Side-chain chemistry at a minibinder interface with a DUF1795 domain

A surface that mixes nonpolar and charged side chains poses a particular problem for a binder. Covering the nonpolar groups is favorable, but the polar groups beside them lose their water too and need new partners. The site considered here, on a DUF1795 domain-containing protein from Microcoleaceae, is such a surface, with aromatic and aliphatic residues lying among serines, lysines and carboxylates.

The target sequence is: MKKFLTILASTIAIATPTLFVDHTTLLAQAQTQESQLKTHAIGNLTFKAPRNWLENPRGASANSLHLHNKKFPDRGGGFAPKGLIRVLATISEENLETAMKPSSREIPKTTIKTERLTINGKKAVRLYESYDDGFPAGIVTYVATGKKETIMLQTLYSDSDTEKQVQQIQDSIRITK

The starting design, a minibinder of 63 residues, is: MKKLLKLKEQNGIYLILYINDKGEKIHAQALLRSDGSFRFKSQEGDSKTVTKEEFEEFLKSLQ

Structure prediction before any mutation:
Amino acid sequence: MKKFLTILASTIAIATPTLFVDHTTLLAQAQTQESQLKTHAIGNLTFKAPRNWLENPRGASANSLHLHNKKFPDRGGGFAPKGLIRVLATISEENLETAMKPSSREIPKTTIKTERLTINGKKAVRLYESYDDGFPAGIVTYVATGKKETIMLQTLYSDSDTEKQVQQIQDSIRITK
Amino acid sequence: MKKLLKLKEQNGIYLILYINDKGEKIHAQALLRSDGSFRFKSQEGDSKTVTKEEFEEFLKSLQ
Repeated sequence: MKKFLTILASTIAIATPTLFVDHTTLLAQAQTQESQLKTHAIGNLTFKAPRNWLENPRGASANSLHLHNKKFPDRGGGFAPKGLIRVLATISEENLETAMKPSSREIPKTTIKTERLTINGKKAVRLYESYDDGFPAGIVTYVATGKKETIMLQTLYSDSDTEKQVQQIQDSIRITK
Repeated sequence: MKKLLKLKEQNGIYLILYINDKGEKIHAQALLRSDGSFRFKSQEGDSKTVTKEEFEEFLKSLQ
């Protein structure tokens, strides 16, 4: 038994720790977060993020929306500051497969996990990514909103403490129509 | 055998590149939680939450 514990990272997938979460606390947290959230829209995609987050007008256009949870520091270093979250949403006139292809000018990225899902009846793909520079991690969802239309929601984060919030933003994606 | 190729940490996010038992290069992420556990994600196997001790044992197994 002890010698198999050295490899327990792979056996832990079998052990399901029963985490009890107080249902009353969950409901109160959900109600409080909902009142503190703002619904953002790009095309027919909506998502929710904290009301006090900053929209970056330099990244905004008819086909793009750019949010961050705090002011960006001076651009001197390669690492995103602790706790920084960046949201980028874009519409492309491309099908899902084409929109997901890496662009030649993107920073190098590694896909750790791929999830295939359906959001309000639309085909979607969610990628869990690592990067070597800037933000170390991201979650990106592509939604096929039309035959030649894909909407992407990218959430980049620099701190493990913010990952749950990033996941909540991603999980809030809805398609209206 | 398993072999660690790269380990980088930034603000509780661990970026891991290793060789698995099949000789494959595998990228993984571990995210430190406030309770001291880690959310572990890898190109192999299921994503899971592990204790600090289990994560440390995993890293040792790559040596």

All binding outcomes here are computed from structures that are themselves predicted, not measured.

In the starting model, binder Lys6, Lys8 and Gln10 on the first strand meet target Phe79, Asp132 and Pro136. Binder Asn11 and Ile13 lie against the target segment from Tyr157 to Ser160, while binder Arg33 and Lys41 form salt bridges with Glu163 on a target helix. Binder Gln43 reaches the target strand carrying Thr111 and Ile112. Each variant changes binder residues in the baseline, the best design so far, and is compared with it.

The first variant changes Lys6 to Arg, Ile13 to Ala and Gln43 to Glu, and predicted binding is much weaker. No reliable complex emerges, so only the old contacts offer clues. Ile13, on the second strand, rests against target Tyr157 through Ser160, and alanine would remove most of that packing. This is a plausible cause, although the other changes may contribute.

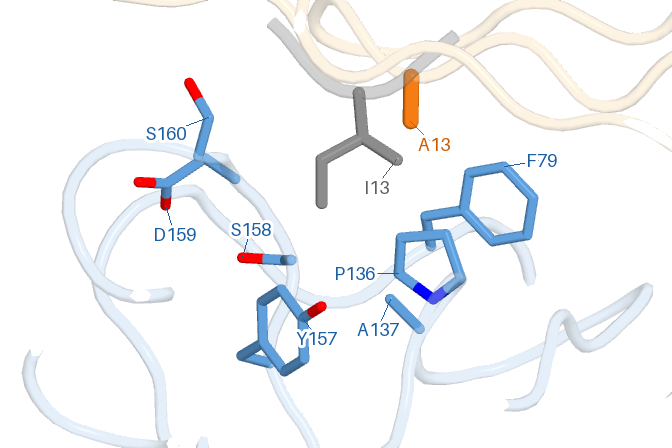
Ile13 to Ala near target Pro136, Ala137 and Tyr157 through Ser160, with the old side chain gray, the new one orange and target residues blue. These views use one predicted model apiece and draw its polar contacts as dashes; only those that persist from model to model count as bonds in the text.

Changing Lys41 to Trp and Ser47 to Tyr is predicted to weaken binding. On the fourth strand, Lys41 lies against target Tyr128 and pairs with Glu163, while Ser47, in a loop, only grazes target Lys113. The variant cannot be placed with confidence, but tryptophan would give up the salt bridge and may be too bulky here.

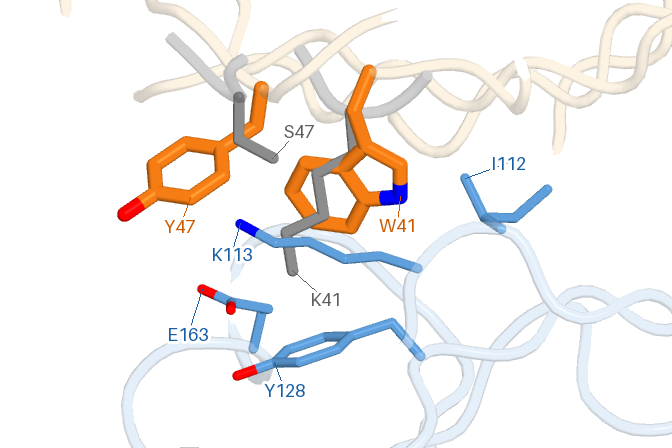
Lys41 to Trp and Ser47 to Tyr, with target Lys113, Tyr128 and Glu163.

Together, Gln10 to Asn, Lys41 to Tyr and Gly45 to Ser are predicted to be beneficial, and they enter the baseline. Tyr41 keeps the packing against target Tyr128 and hydrogen bonds to Glu163, so its ring and hydroxyl appear to suit both neighbors. Asn10 makes lighter contact than glutamine did, and binder positions 42 and 45 lose backbone hydrogen bonds to target Lys113, which now meets binder Ser47. Tyrosine is a likely contributor, though its effect is not isolated.

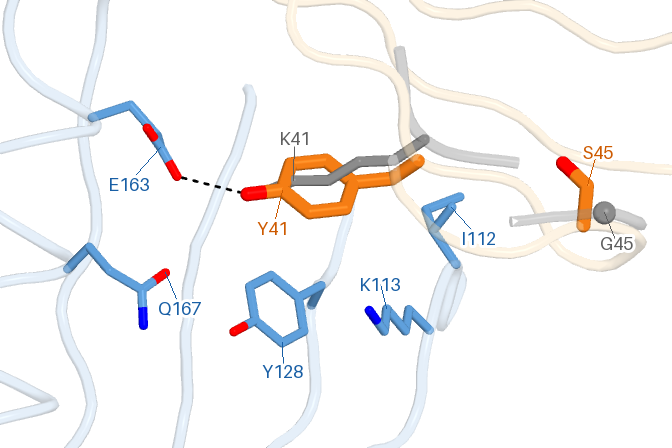
Lys41 to Tyr and Gly45 to Ser, with target Lys113, Tyr128 and Glu163.

With Leu17 to Val and Gln29 to Leu, predicted binding is stronger, and both changes are carried forward. Position 17 has no lasting target contact in either form. On the third strand, Gln29 hydrogen bonds to target Ser130 and the Glu129 backbone, whereas Leu29 packs against target Ile112. Covering a nonpolar side chain may be worth more here than hydrogen bonds that water can also supply.

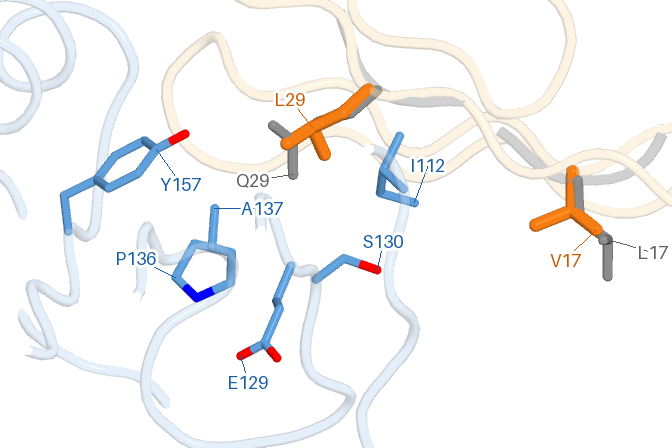
Gln29 to Leu and Leu17 to Val, with target Ile112, Glu129 and Ser130.

The combination of Asn11 to Lys, Leu15 to Ser and Asp46 to Tyr is predicted to be very harmful. In its loop, Asn11 hydrogen bonds to the backbone of target Ser158. Lysine loses that bond and reaches target Ala80 and Pro81 instead, while binder Ile13 and His27 lose their packing against target Ala137 and Ile112, respectively. Positions 15 and 46 make little contact, although serine could destabilize the binder's second strand.

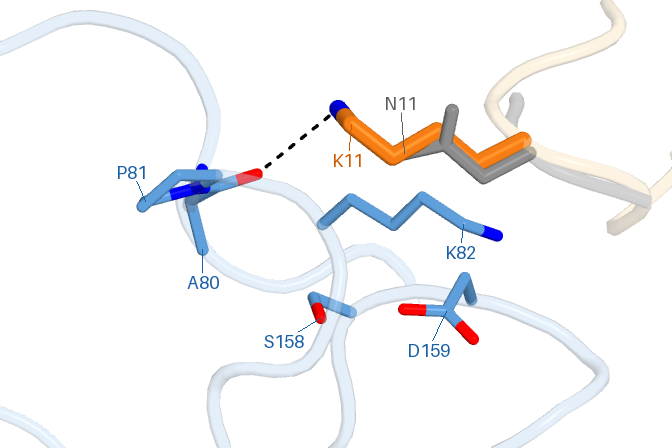
Asn11 to Lys, with target Ala80, Pro81, Lys82 and Ser158.

A variant carrying Asn11 to Gln, Leu31 to Met and Asp46 to Glu is predicted to weaken binding greatly. Gln11 retains the bond to target Ser158 and adds one to the Lys82 backbone. Met31, on the third strand, adds target Ser160 to leucine's contacts with Tyr157 and Glu163, and Glu46 brushes target Lys113. Binder Ile13 again leaves target Ala137, but the contacts do not explain so large a decline.

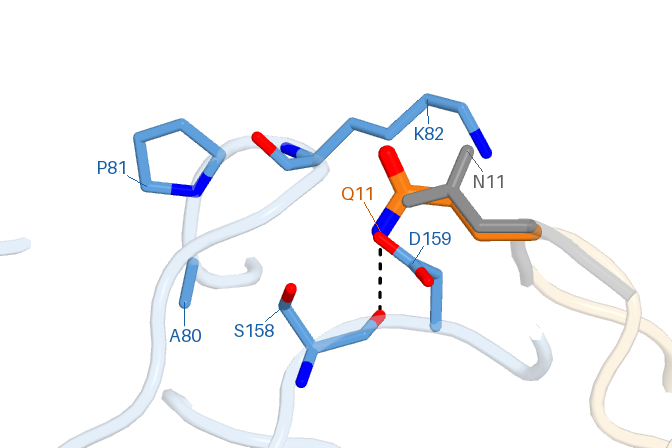
Asn11 to Gln, with target Lys82, Ser158 and Asp159.

Changing Gly12 to Gln, Leu32 to Thr and Gln43 to Val makes predicted binding far weaker. Valine cannot reproduce the glutamine side chain's hydrogen bonding, so the link to the target Thr111 backbone disappears, along with most contact with Ile112. Thr32 preserves a backbone bond to target Ser160, but binder Asn11 loses its bonds to that residue, perhaps because its loop needs the flexibility of Gly12.

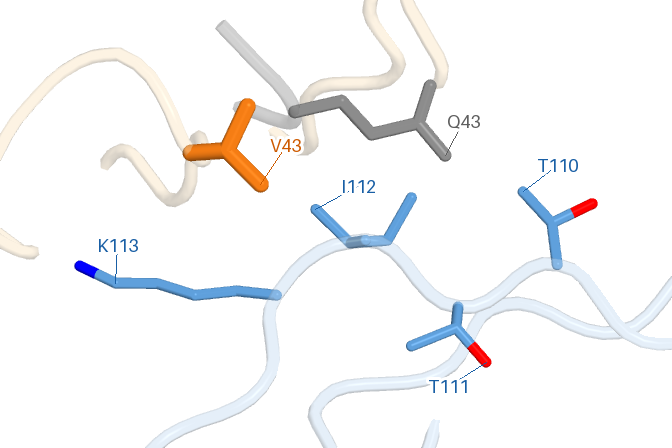
Gln43 to Val beside target Thr110 through Lys113.

Asn10 to Met, Ile13 to Met and Leu31 to Arg are jointly predicted to be strongly deleterious, and the binder's placement becomes uncertain. In the baseline, Asn10 contributes little contact, but Ile13 and Leu31 both lie against target Tyr157. A more flexible chain at one position and a charge at the other probably disturb this shared nonpolar packing.

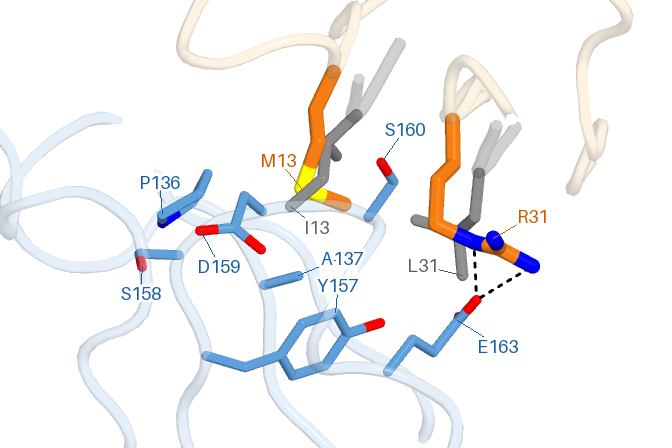
Ile13 to Met and Leu31 to Arg, with target Pro136, Ala137, Tyr157 and Glu163.

After Lys6 to Arg, Lys8 to Ala and Leu31 to Met, predicted binding is weaker. Arg6 forms a salt bridge with target Asp132, which both lysines only skim in the baseline, and Ala8 makes no lasting contact. Met31 again coincides with the separation of binder Ile13 from target Ala137, suggesting that the longer side chain unsettles the neighboring packing.

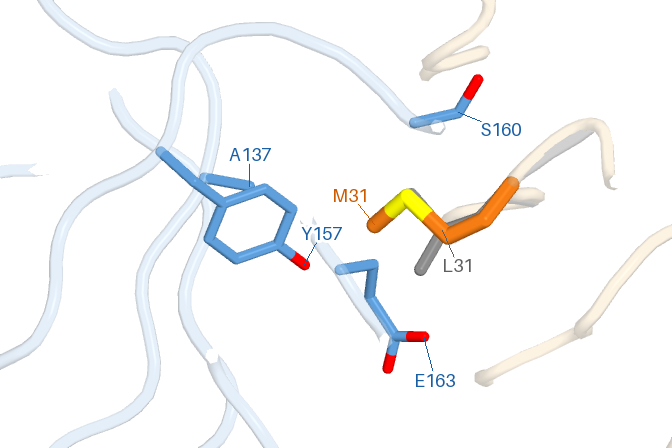
Leu31 to Met, with target Ala137, Tyr157, Ser160 and Glu163.

Introducing Leu15 to Ala, Arg33 to Gln and Thr49 to Ile is predicted to strengthen binding, and this variant becomes the baseline. On the third strand, Arg33 pairs with target Glu163 but also sits near the positive charge of target Lys164. Gln33 withdraws from both, and binder Arg39 on the fourth strand takes over the salt bridge, which may preserve the attraction with less repulsion. Binder Leu29 and Tyr41 gain packing against target Ser130 and Lys113, respectively. Ala15 and Ile49 have little or no target contact, but could act indirectly.

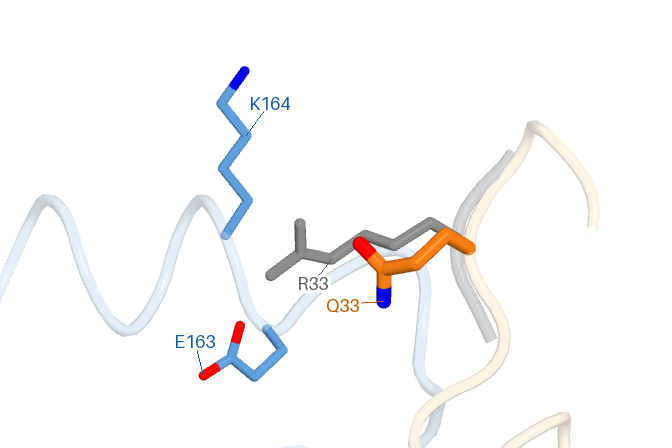
Arg33 to Gln, with target Glu163 and Lys164.

The changes Ile13 to Ala, Ala28 to Pro and Leu31 to Ala are predicted to be severely harmful. No dependable model of the complex results. The two alanines would strip away much of the packing around target Tyr157, while proline, lacking a backbone hydrogen-bond donor, may distort the binder's third strand.

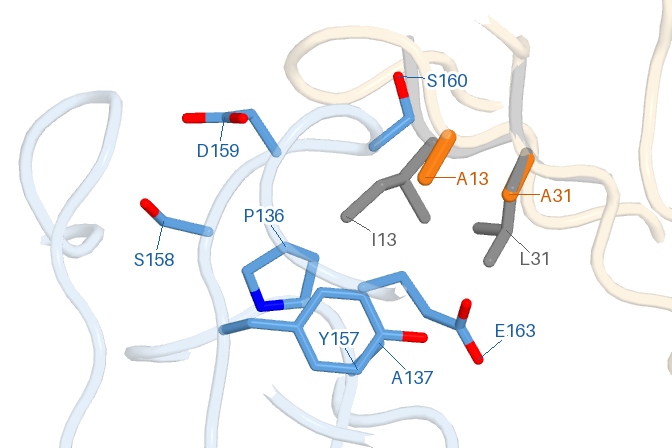
Ile13 to Ala and Leu31 to Ala, laid onto the earlier design's pose, with target Ala137, Tyr157 and Glu163.

Pairing Asn11 to Glu with Leu31 to Tyr leaves predicted binding much weaker, and the new contacts cannot be assigned reliably. Asn11 lies against target Asp159, so glutamate would probably bring like charges together. Tyrosine may also overfill the space that Leu31 occupies beside target Tyr157 and Glu163.

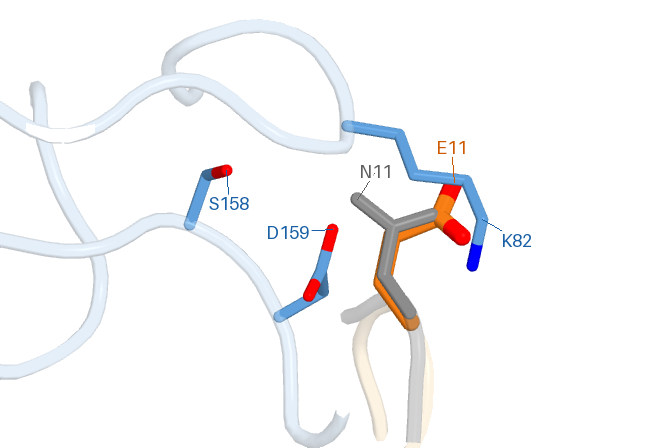
Asn11 to Glu, with target Lys82, Ser158 and Asp159.

Lys6 to Arg, Leu31 to Phe and Tyr41 to Arg are together predicted to be deleterious. Arg6 keeps the salt bridge that Lys6 now makes with target Asp132. Arg41 retains tyrosine's packing partners and turns its hydrogen bond with target Glu163 into a salt bridge. Phe31 reaches target Ala137 as binder Ile13 loses it, so the ring may crowd its neighbor. At target Lys113, a hydrogen bond from binder Ser47 gives way to one from the Ser45 backbone.

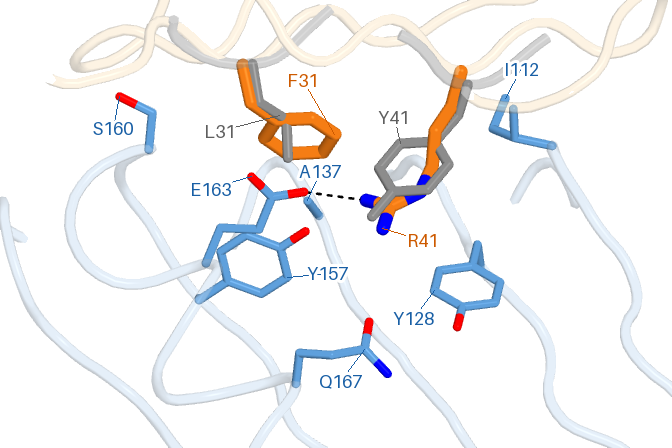
Tyr41 to Arg and Leu31 to Phe, with target Tyr128, Ala137, Tyr157 and Glu163.

With Asn11 to His, Ile13 to His and Gln43 to Trp, predicted binding is far weaker. The modelled complex is too uncertain to interpret. All three original residues are well engaged, Asn11 and Ile13 around target Asp159 and Gln43 at target Thr111 and Ile112, and rigid rings probably cannot match their shapes and bonding geometry.

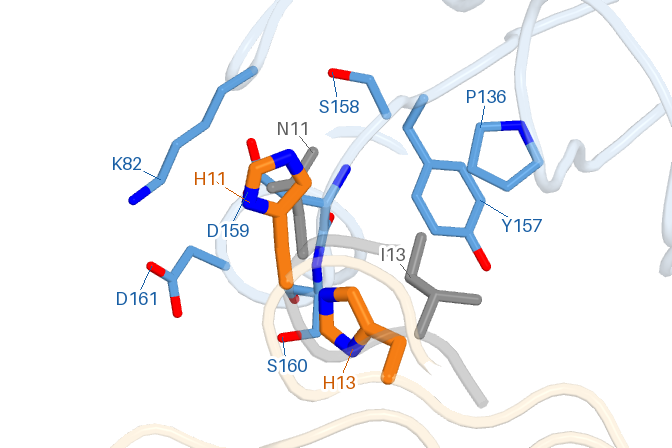
Ile13 to His and Asn11 to His, laid onto the earlier design's pose, with target Lys82, Pro136 and Tyr157 through Asp161.

Changing Gln43 to Phe and Ser47 to Trp is predicted to weaken binding sharply. These loop positions lose their hydrogen bonds to target Thr111 and Lys113, respectively, although new backbone bonds appear, including one between Phe43 and target Ile112. Binder Leu29 also leaves target Ser130, and binder Leu31 leaves target Tyr157, suggesting that the large rings shift the binder across the site.

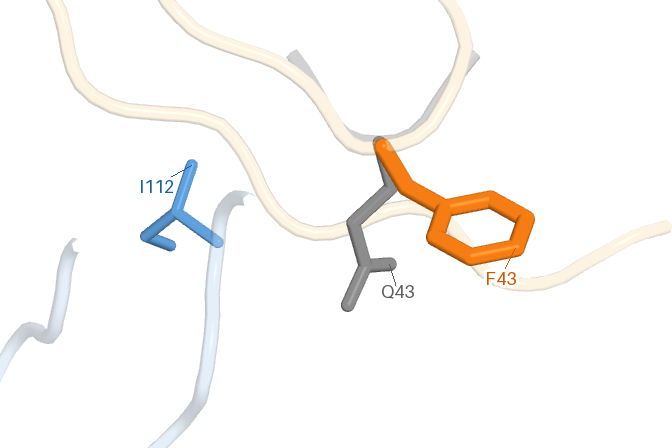
Gln43 to Phe beside target Ile112, with the old binder laid onto the new pose.

A variant with Ala28 to Leu, Arg39 to Tyr and Gln43 to Leu is predicted to be highly deleterious. Leu28 hardly reaches target Ile112, as with alanine, and Tyr39 forfeits the salt bridge to target Glu163. Leu43, like phenylalanine, trades the bond to target Thr111 for a backbone bond to Ile112, and binder Leu29 and Leu31 lose the same packing as before. The repetition suggests that Gln43 helps to position the binder.

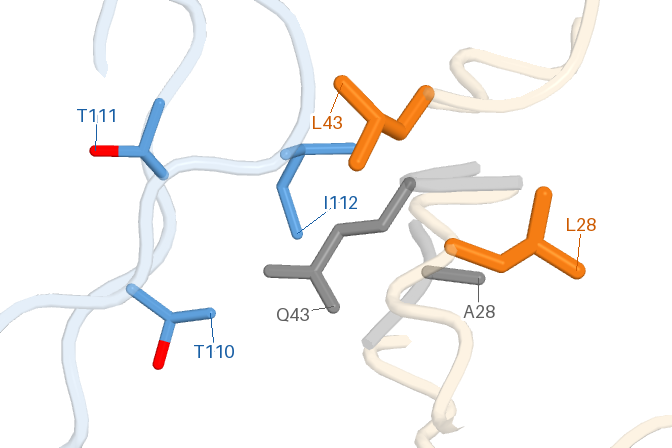
Gln43 to Leu and Ala28 to Leu, with target Thr110, Thr111 and Ile112.

Combining Lys8 to Glu, Leu32 to Glu and Arg39 to Tyr makes predicted binding much weaker. Glu8 loses lysine's light contact with target Phe79 and Asp132, while Glu32 keeps the backbone bond to target Ser160. Tyr39 again gives up the salt bridge, and binder Leu31 parts from target Tyr157. Removing positive charges and adding negative ones probably suits the acidic residues of this site poorly.

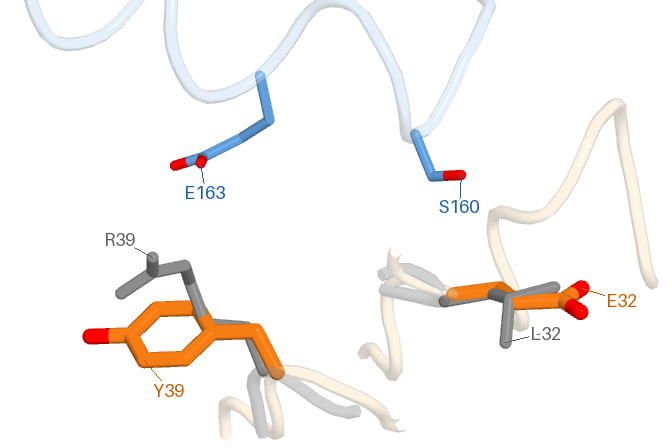
Leu32 to Glu and Arg39 to Tyr, with target Ser160 and Glu163.

The best design overall carries Gln10 to Asn, Leu15 to Ala, Leu17 to Val, Gln29 to Leu, Arg33 to Gln, Lys41 to Tyr, Gly45 to Ser and Thr49 to Ile. Its predicted binding is far stronger than that of the starting design, and its interface is modelled with confidence.

Its sequence is: MKKLLKLKENNGIYAIVYINDKGEKIHALALLQSDGSFRFYSQESDSKIVTKEEFEEFLKSLQ

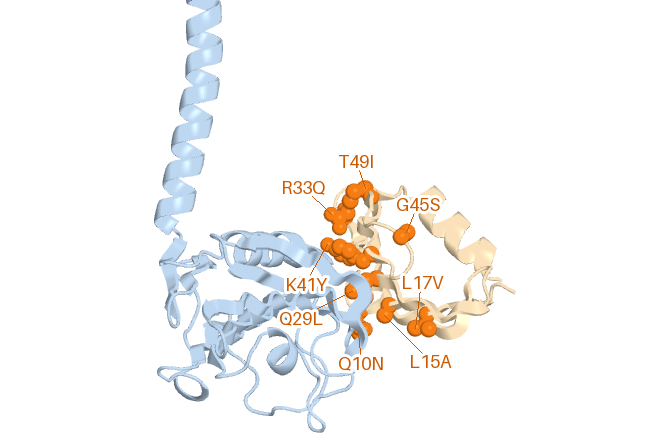
The whole final complex, with the target pale blue, the binder pale orange and side chains that differ from the start as orange spheres.

Because the changes always come in groups, preferences at individual positions remain inferences. The predictions favor medium-sized, branched nonpolar side chains on the binder's strands: Ile13 against target Pro136, Ala137 and Tyr157, Leu31 against target Tyr157, and Leu29 against target Ile112. In the loops they favor amides that bond to the target backbone, Asn11 to target Ser158 and Gln43 to target Thr111, with glycine retained at binder position 12. Target Glu163 appears best served by binder Arg39 and Tyr41, whose ring also covers target Tyr128. Binder Lys6 and Ser47 provide partners for target Asp132 and Lys113.

The predictions disfavor shrinking, lengthening or charging the side chains at binder positions 13 and 31, replacing Asn11 or Gln43 even with close relatives, and bringing negative charge toward the target's carboxylates. Positive charge appears most useful where it reaches target Glu163 while staying clear of target Lys164.